The target was the (S)-ureidoglycine aminohydrolase cupin domain-containing protein from Microbacterium.

Target sequence: MTAPVRPVHLPGPAALPLGPATVRADALTEGFREAEREDHLDLLNGLEVGVWEGTAGRFPARRDGYSEVCQILGGRATLHTDGGEPVELRAGDTIVMPTGWSGRWELHEPLRKLYVIVHDRRSPRGESSEVP

Starting nanobody, numbered sequentially along the chain: QVQLQESGGGLVQAGGSLRLSCAASGFTVSKHAMGWYRQAPGKEREFVAAINKSGSTEYADSVKGRFTISRDNAKNTVYLQMNSLKPEDTAVYYCAAYVPPNGSREFYWGQGTQVTVSS

In silico complex, binder last:
């Protein structure tokens, strides 16, 4: 008999400890740091759930081959969509970045979010690994 | 720079076994989800097996109980043990790494290794 399928529980995600903070190389703000924890990654079904945190600053972002739901747990930000109108975000807000979205985040203060990512399950996107 | 190199494919009779290897460089396999996918001629690439950072595993229904994914962290290598092979398992097998850069969630693929199961 196989083991039962179990839920993944994120108790109080606003306060959960994250992994080590690292400098984000593509940030538009010098020294921008981010951290995350990956609570669930299901490659068979293309589902990823975790918590992310960043310092104040700006960075570009895109969602190629996946969509992302973010629940803002703390902080304030402006989400800038390429070719579109900005969205102001604060704790309690939910934002969905559909597949193909491109833009940037502008964090006005440290911000923490719960994220849910849904990948394209039929043919996960990617390229052959690069040869040096 | 991420590199994945599969090996261990070949021709085998139905009911036989093969072990595929995926040697990785440019990252540490135990810090990422790793997997195997396969593609038969005229078909879409399909999921076979995965091992995540914690070591927990997932399998497609068609291979469950016959295939086992594992890793050897000292060799930075992932394996797929394939037992009770069937002609339907004939495909090119690809190693995959989920190594997301910031702001992007992408897979990296090896070049593939051919597995042919004769009846």
């Amino acid at each position: 008999m196989t083991a039962p399928v179990r839920p993944v529980h994120l108790p109080g995600p606003a306060a959960l400890p994250l992994g080590p903070a690292t400098v984000r190389a593509d940030a538009l703000t010098e020294g921008f740091r981010e951290a995350e924890r990956e609570d669930h990654l299901d490659l068979l079904n293309g589902l990823e759930v975790g918590v992310w945190e960043g310092t104040a600053g700006r960075f570009p972002a895109r969602r190629d081959g996946y969509s992302e739901v973010c629940q803002i747990l703390g902080g304030r930000a402006t989400l800038h969509t390429d070719g579109g109108e900005p969205v102001e975000l604060r704790a309690g807000d939910t934002i969905v970045m559909p597949t193909g979205w491109s833009g940037r985040w502008e964090l006005h203060e440290p911000l923490r979010k719960l994220y849910v990512i849904v990948h394209d399950r039929r043919s996960p996107r990617g390229e052959s690994s690069e040869v040096p | 720079q991420v590199q994945l190199q599969e090996s261990g494919g070949g021709l085998v009779q139905a009911g036989g076994s093969l072990r595929l290897s995926c040697a990785a460089s440019g990252f540490t396999v135990s810090k990422h989800a790793m997997g195997w996918y396969r593609q038969a001629p005229g078909k879409e690439r399909e999921f076979v097996a995965a091992i995540n950072k914690s070591g927990s595993t997932e399998y497609a229904d068609s291979v469950k109980g016959r295939f086992t994914i594992s890793r050897d962290n000292a060799k930075n290598t992932v394996y797929l043990q394939m037992n009770s092979l069937k002609p339907e398992d004939t495909a090119v097998y690809y190693c995959a790494a989920y190594v997301p850069p910031n702001g992007s969630r992408e897979f990296y693929w090896g070049q593939g290794t051919q597995v042919t199961v004769s009846s």

All structures and outcomes here were computed, not measured.

## Candidate 1: Asn52Leu

Asn52, in the binder's CDR2, only grazed target Leu41. In the Asn52Leu variant, predicted binding was stronger than in the starting design, so it became the incumbent. The pose shifted, Leu52 packed against target Leu41, and binder Phe107 reached target His119. A nonpolar side chain probably suited the target's leucine better than an amide did.

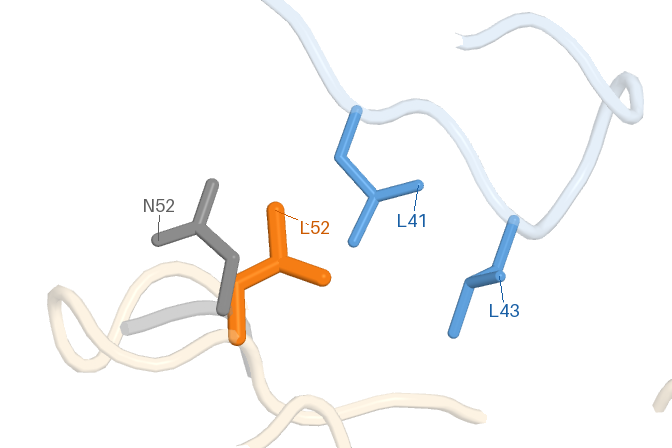
Asn52Leu with target Leu41 and Leu43, showing the old side chain in gray, the new in orange and target residues in blue. The close-ups each come from a single predicted structure, whose polar contacts are dashed; the text goes by what most predictions agree on, which may be fewer bonds.

## Candidate 2: Ser104Gln and Tyr108Asp

In CDR3, Ser104 lightly touched target Arg62 and Tyr66, while Tyr108 had no consistent contact. With Ser104Gln and Tyr108Asp, the binder was predicted to grip better, and both were kept. Gln104 lay against target Arg62 and hydrogen-bonded to its backbone, Asp108 found no steady partner, and binder Phe107 left target His119. Glutamine's reach was a plausible explanation, but neither mutation was tried alone.

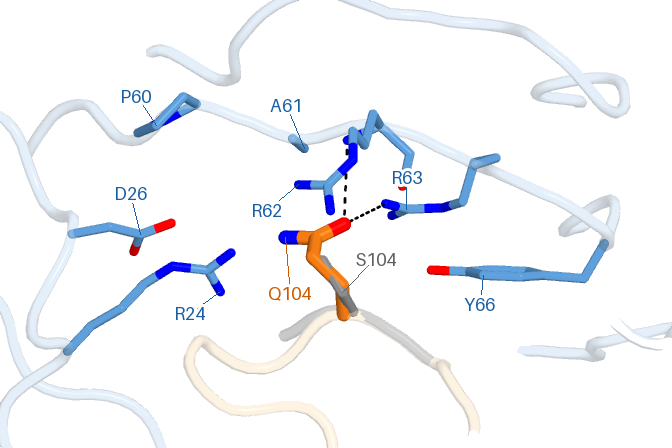
Ser104Gln with target residues including Arg62, Arg63 and Tyr66.

## Candidate 3: Gln104Glu

Gln104Glu put a charge on the side chain lying against target Arg62. It likely made the binder neither tighter nor looser in the prediction, so glutamine stayed. Glu104 kept the backbone hydrogen bond, formed salt bridges with target Arg24 and Arg63, and hydrogen-bonded to target Tyr66. Repulsion from nearby target Asp26 may have cancelled those gains.

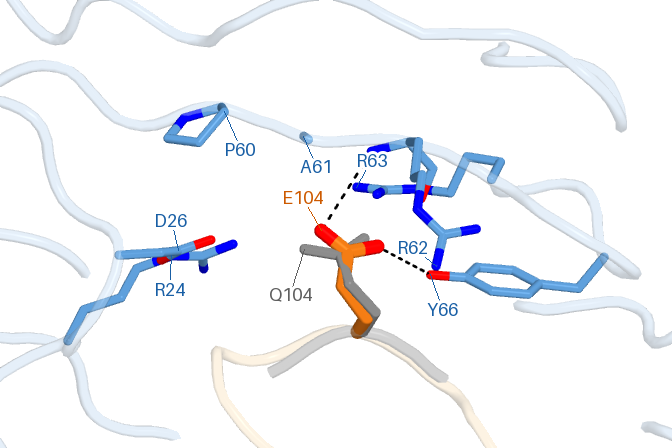
Gln104Glu with target residues including Arg24, Asp26, Arg62 and Arg63.

## Candidate 4: Tyr98Phe and Asn102His

In CDR3, Tyr98 nestled among target Leu41, Leu43, Glu48 and His119, hydrogen-bonding to Glu48 and His119. Binder Asn102 touched target Asp26, and its backbone bonded to target Arg24. Together the mutations seemed to hurt predicted binding and were dropped. Phe98 retained only packing with target Leu41 and Glu48, while His102 merely brushed target Glu34. Losing the tyrosine hydroxyl probably mattered, though either mutation could have contributed.

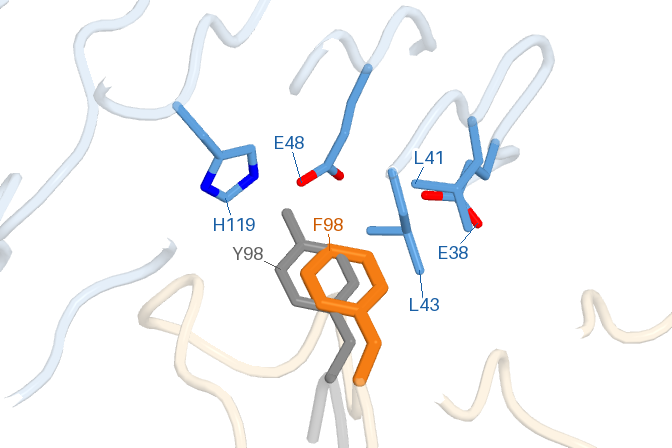
Tyr98Phe with target Glu38, Leu41, Leu43, Glu48 and His119.

## Candidate 5: Leu52Ser and Gln104Lys

Binder Leu52 rested on target Leu41, and binder Gln104 engaged target Arg62. In the double variant, modelled binding was far weaker than in the incumbent, which stood. No reliable pose emerged, so contacts could not explain the drop. Serine may have sacrificed nonpolar packing, and lysine may have been repelled by the target's arginines.

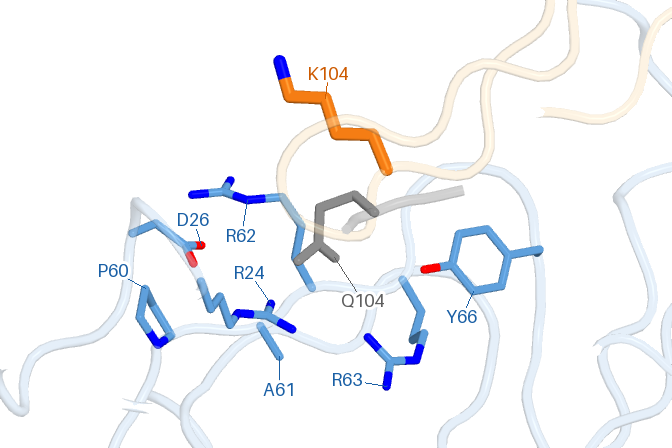
Gln104Lys with target residues including Arg24, Arg62 and Arg63.

## Candidate 6: Glu106Tyr

Glu106, in CDR3, formed a salt bridge with target Arg62. With Glu106Tyr, the predicted grip was about the same, and the incumbent remained. Tyr106 skimmed target Arg125, Gly126 and Glu127, and binder Gln104 stopped packing against target Arg62. The salt bridge apparently contributed little overall.

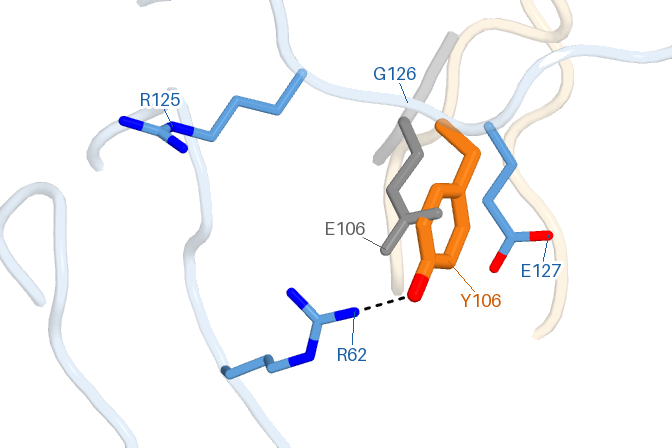
Glu106Tyr with target Arg62, Arg125, Gly126 and Glu127.

## Candidate 7: Glu58Gln

Glu58, in CDR2, hydrogen-bonded to the backbone of target Leu43 and Leu44, packing against Leu44 and the similarly charged target Asp42. Glu58Gln was predicted to make a tighter binder and was carried forward. Gln58 bonded to the backbone of target Leu41 and Leu43. The neutral amide probably relieved repulsion while still reaching the target's main chain.

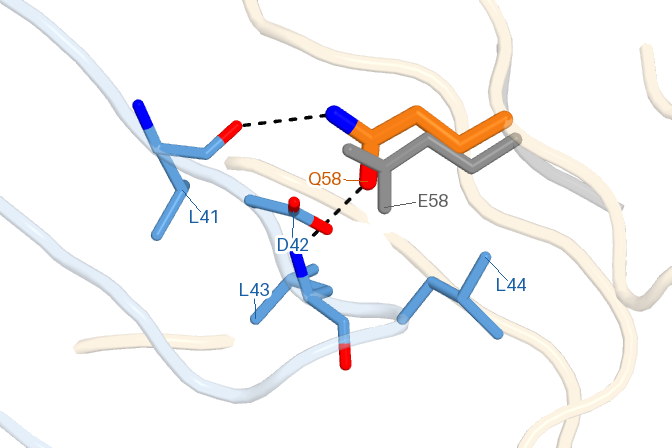
Glu58Gln with target Leu41, Asp42, Leu43 and Leu44.

## Candidate 8: Phe107Val

Phe107, in CDR3, sat against target Leu43 and Pro124. Phe107Val seemed to hurt computed binding badly and was discarded. Val107 touched target Pro124 and Arg125, with a backbone hydrogen bond to the latter, and binder Gln104 gained a hydrogen bond to target Arg62. However, valine no longer packed against target Leu43, suggesting that covering this leucine mattered more.

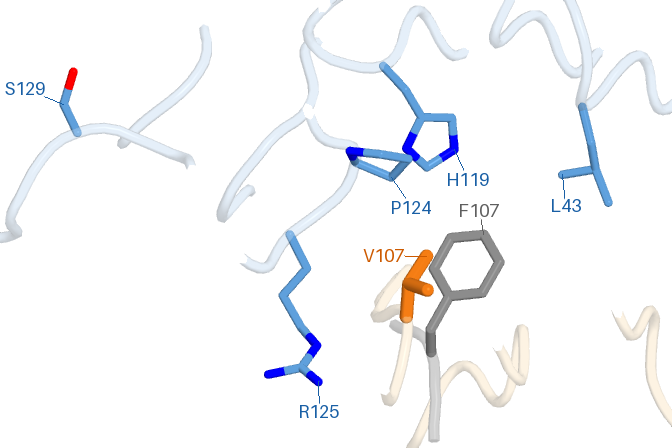
Phe107Val with target residues including Leu43, Pro124 and Arg125.

## Candidate 9: Arg105Trp

Arg105, in CDR3, formed salt bridges with target Glu36 and Glu48, hydrogen-bonded to target Tyr115, and lay along target Tyr66 and Ile117. In the Arg105Trp variant, the predicted association was far weaker, so arginine stayed. Trp105 packed against target Gly46, Glu48, Tyr66, Ile117 and His119, but lost the salt bridges and the Tyr115 bond. Broad packing apparently could not replace arginine's polar interactions at this acidic site.

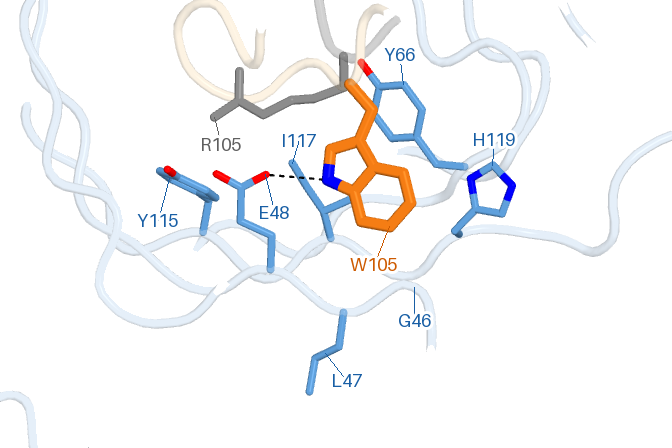
Arg105Trp with target residues including Glu48, Tyr66, Tyr115 and Ile117.

## Candidate 10: Ala33Val and Tyr59His

Ala33, in CDR1, grazed target Leu41 and Leu43, as Tyr59 in CDR2 did target Leu44. With both mutations, the modelled grip was far worse, and neither was kept. Val33 packed against target Leu41, His59 remained marginal, and binder Ala50 lost its packing with target Leu43. Valine may have crowded the leucine patch, but its effect was not isolated.

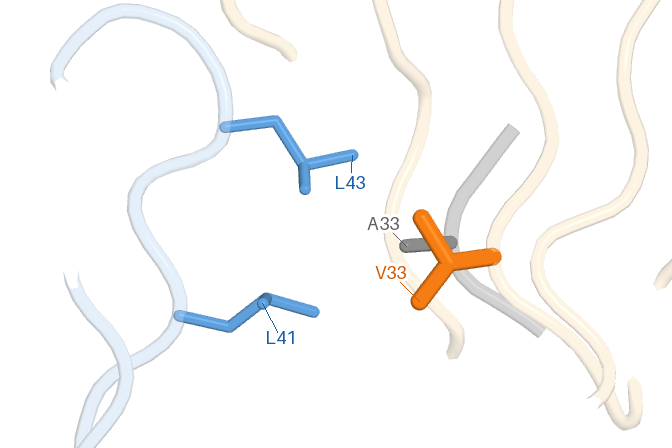
Ala33Val with target Leu41 and Leu43.

## Candidate 11: Gln58Asn and Phe107Ala

Binder Gln58 bonded to the backbone of target Leu41 and Leu43, while binder Phe107 covered target Leu43 and Pro124. Shortening both was predicted to make a much looser binder, and the incumbent held. The pose was too uncertain to assign contacts. Removing the ring was a likely contributor given Phe107Val, while asparagine's share remained unknown.

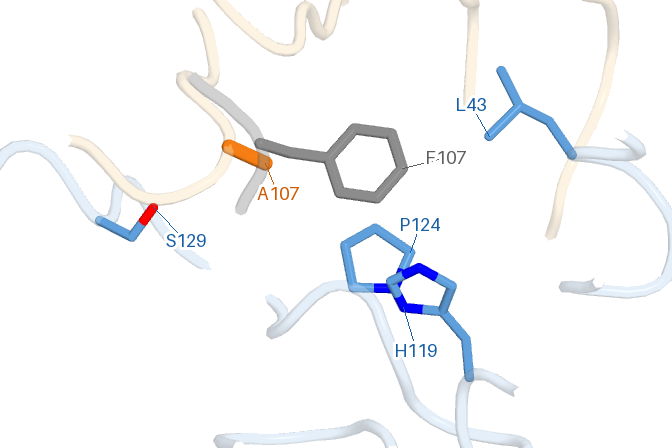
Phe107Ala, overlaid on the earlier design's pose, with target Leu43, His119, Pro124 and Ser129.

## Candidate 12: Glu106Asn

Glu106Asn replaced the binder's salt-bridge partner for target Arg62. It seemed to do nothing to predicted binding and was not adopted. Asn106 brushed target Arg125 and Gly126. The backbones of binder Leu4 and Phe107 gained hydrogen bonds to target Ser129 and Glu127, respectively, while binder Asp108 approached that same glutamate's negative charge. Again, the salt bridge looked dispensable.

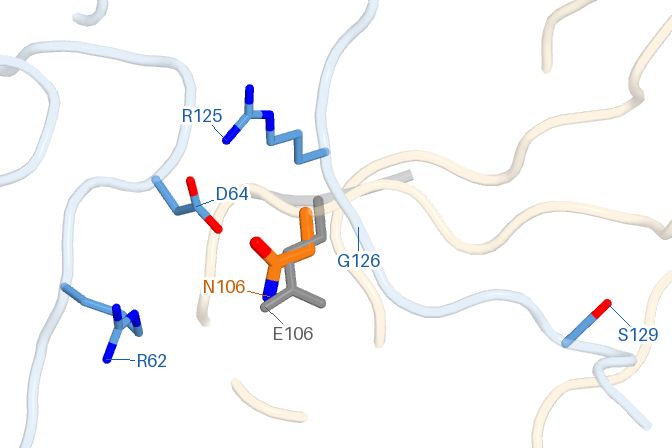
Glu106Asn with target residues including Arg62, Arg125 and Gly126.

## Candidate 13: Gln58Asp

Binder Gln58 held the backbone of target Leu41 and Leu43. In the Gln58Asp variant, computed binding was weaker than in the incumbent, so glutamine remained. Asp58 lost those hydrogen bonds and sat near target Asp42. As with the original glutamate, an acid here probably suffered repulsion, now compounded by shorter reach.

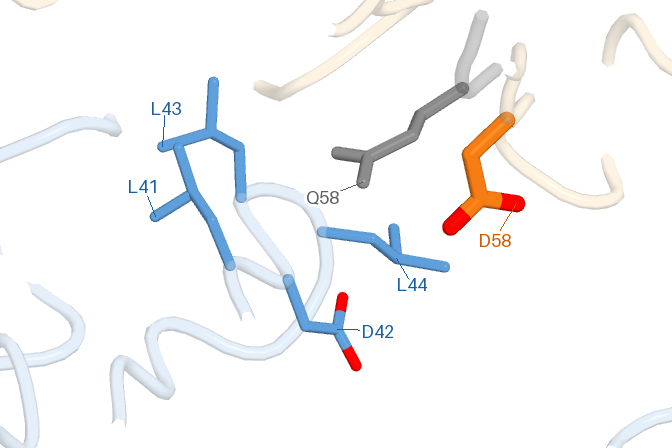
Gln58Asp with target Leu41, Asp42, Leu43 and Leu44.

## Candidate 14: Pro100Lys

Pro100, in CDR3, had no lasting contact with the target. With Pro100Lys, the binder was predicted to grip far better and became the incumbent. Lys100 formed salt bridges with target Glu36, Glu38 and Glu48. Binder Asn102 also gained hydrogen bonds to the backbone of target Ala25 and Asp26, and binder Arg105 reached target His119. Lysine probably complemented the acidic cluster, and removing proline may have let the loop settle.

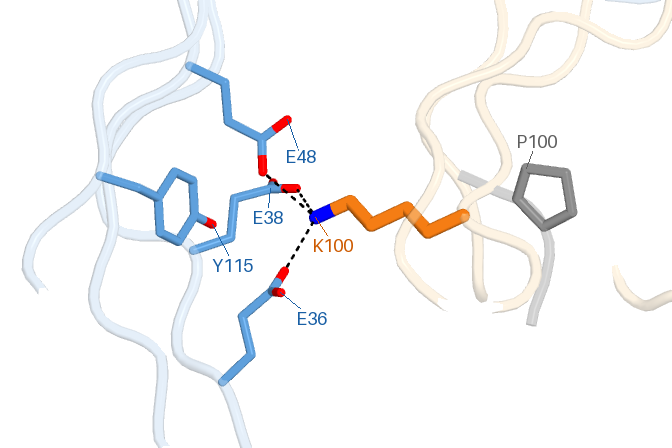
Pro100Lys with target Glu36, Glu38, Glu48 and Tyr115.

## Candidate 15: Phe107Tyr

In this incumbent, Phe107 leaned on target Leu43. Phe107Tyr left expected binding neither tighter nor looser, so phenylalanine stayed. Tyr107 made the same contact, suggesting that the ring did the work and the hydroxyl was simply tolerated.

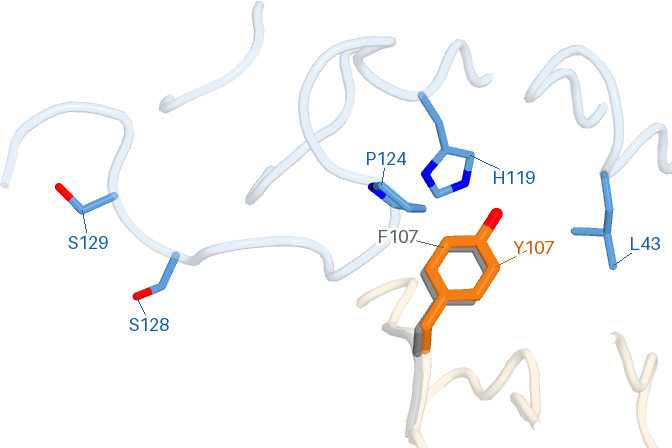
Phe107Tyr with target residues including Leu43, His119 and Pro124.

## Candidate 16: Lys100Arg and Gly103Asn

Binder Lys100 bridged target Glu36, Glu38 and Glu48, while Gly103 in the same loop skimmed target Arg24 and Tyr66. The pair of mutations seemed to hurt modelled binding and was dropped. Arg100 lost target Glu38, which paired with binder Lys53 instead. Asn103 hydrogen-bonded to target Glu36, and binder Gln104 lost its packing against target Arg62. Arginine may have fitted less neatly, or replacing glycine may have strained the loop.

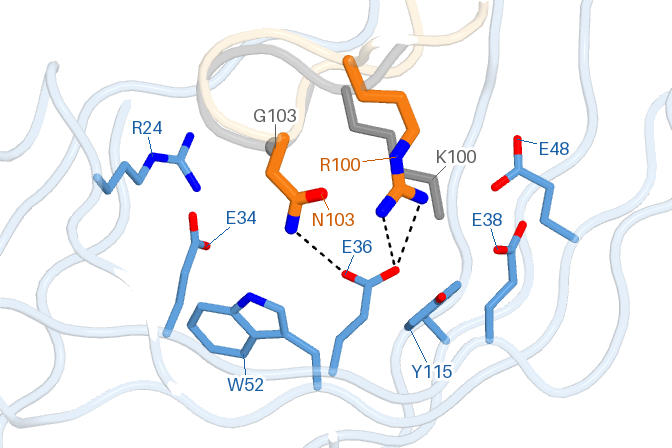
Lys100Arg and Gly103Asn with target residues including Arg24, Glu36, Glu38 and Glu48.

## Candidate 17: Arg105His

Binder Arg105 paired with target Glu36 and Glu48 and contacted target Tyr66, Tyr115, Ile117 and His119. In the Arg105His variant, predicted binding was weaker, and arginine was retained. The pose shifted. His105 hydrogen-bonded to target Glu48 and packed against target Tyr66, Tyr115 and Ile117, without salt bridges. Binder Tyr98 left target Leu43, binder Asn102 lost its bonds to the target backbone, and binder Glu106 neared the acidic target Asp64. Like tryptophan, a mostly neutral histidine probably lacked the charge this site favored.

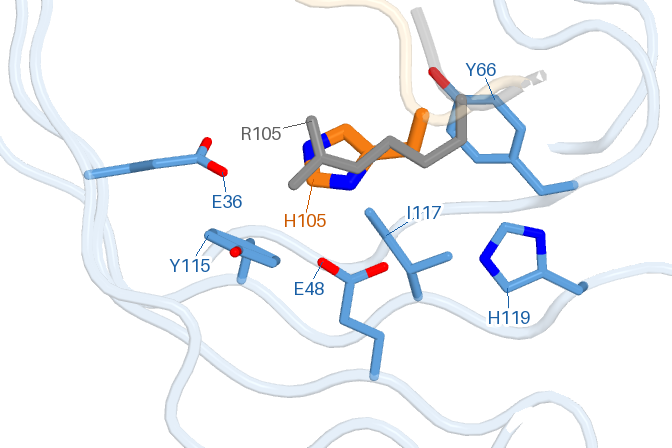
Arg105His with target Glu36, Glu48, Tyr66, Tyr115, Ile117 and His119.

## What the predictions favored

The best design was candidate 14, carrying Asn52Leu, Glu58Gln, Pro100Lys, Ser104Gln and Tyr108Asp. It was predicted to bind far better than the starting nanobody, with a confidently modelled interface.

Final sequence: QVQLQESGGGLVQAGGSLRLSCAASGFTVSKHAMGWYRQAPGKEREFVAAILKSGSTQYADSVKGRFTISRDNAKNTVYLQMNSLKPEDTAVYYCAAYVKPNGQREFDWGQGTQVTVSS

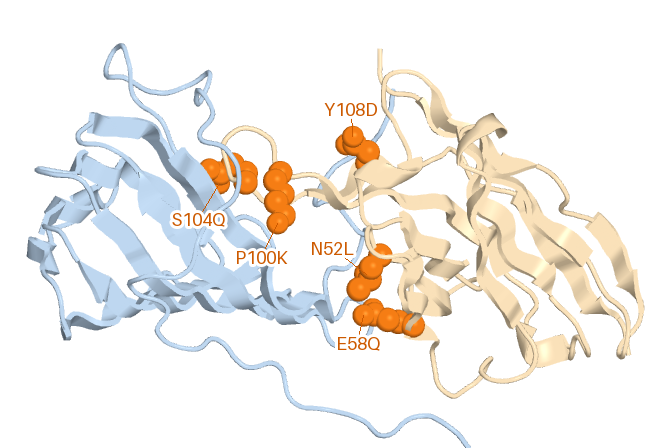
The final complex, with the target in pale blue, the binder in pale orange and side chains that differ from the start as orange spheres.

The predictions favored positive charge facing target Glu36, Glu38 and Glu48, supplied by binder Lys100 and Arg105. They also favored nonpolar cover for target Leu41 and Leu43, from binder Leu52 and an aromatic ring at position 107. Binder Tyr98 linked these regions, packing against the leucines while hydrogen-bonding to target Glu48 and His119. Neutral glutamine suited binder position 58 beside the target backbone. Binder position 104 accepted glutamine or glutamate, and position 106 tolerated losing its charge.

The clearest things to avoid, by these predictions, were an acid at binder position 58, a small side chain at 107 and a neutral ring in place of Arg105. Removing the binder's Tyr98 hydroxyl or enlarging its Ala33 or Gly103 also looked risky, though each was tried only alongside another mutation.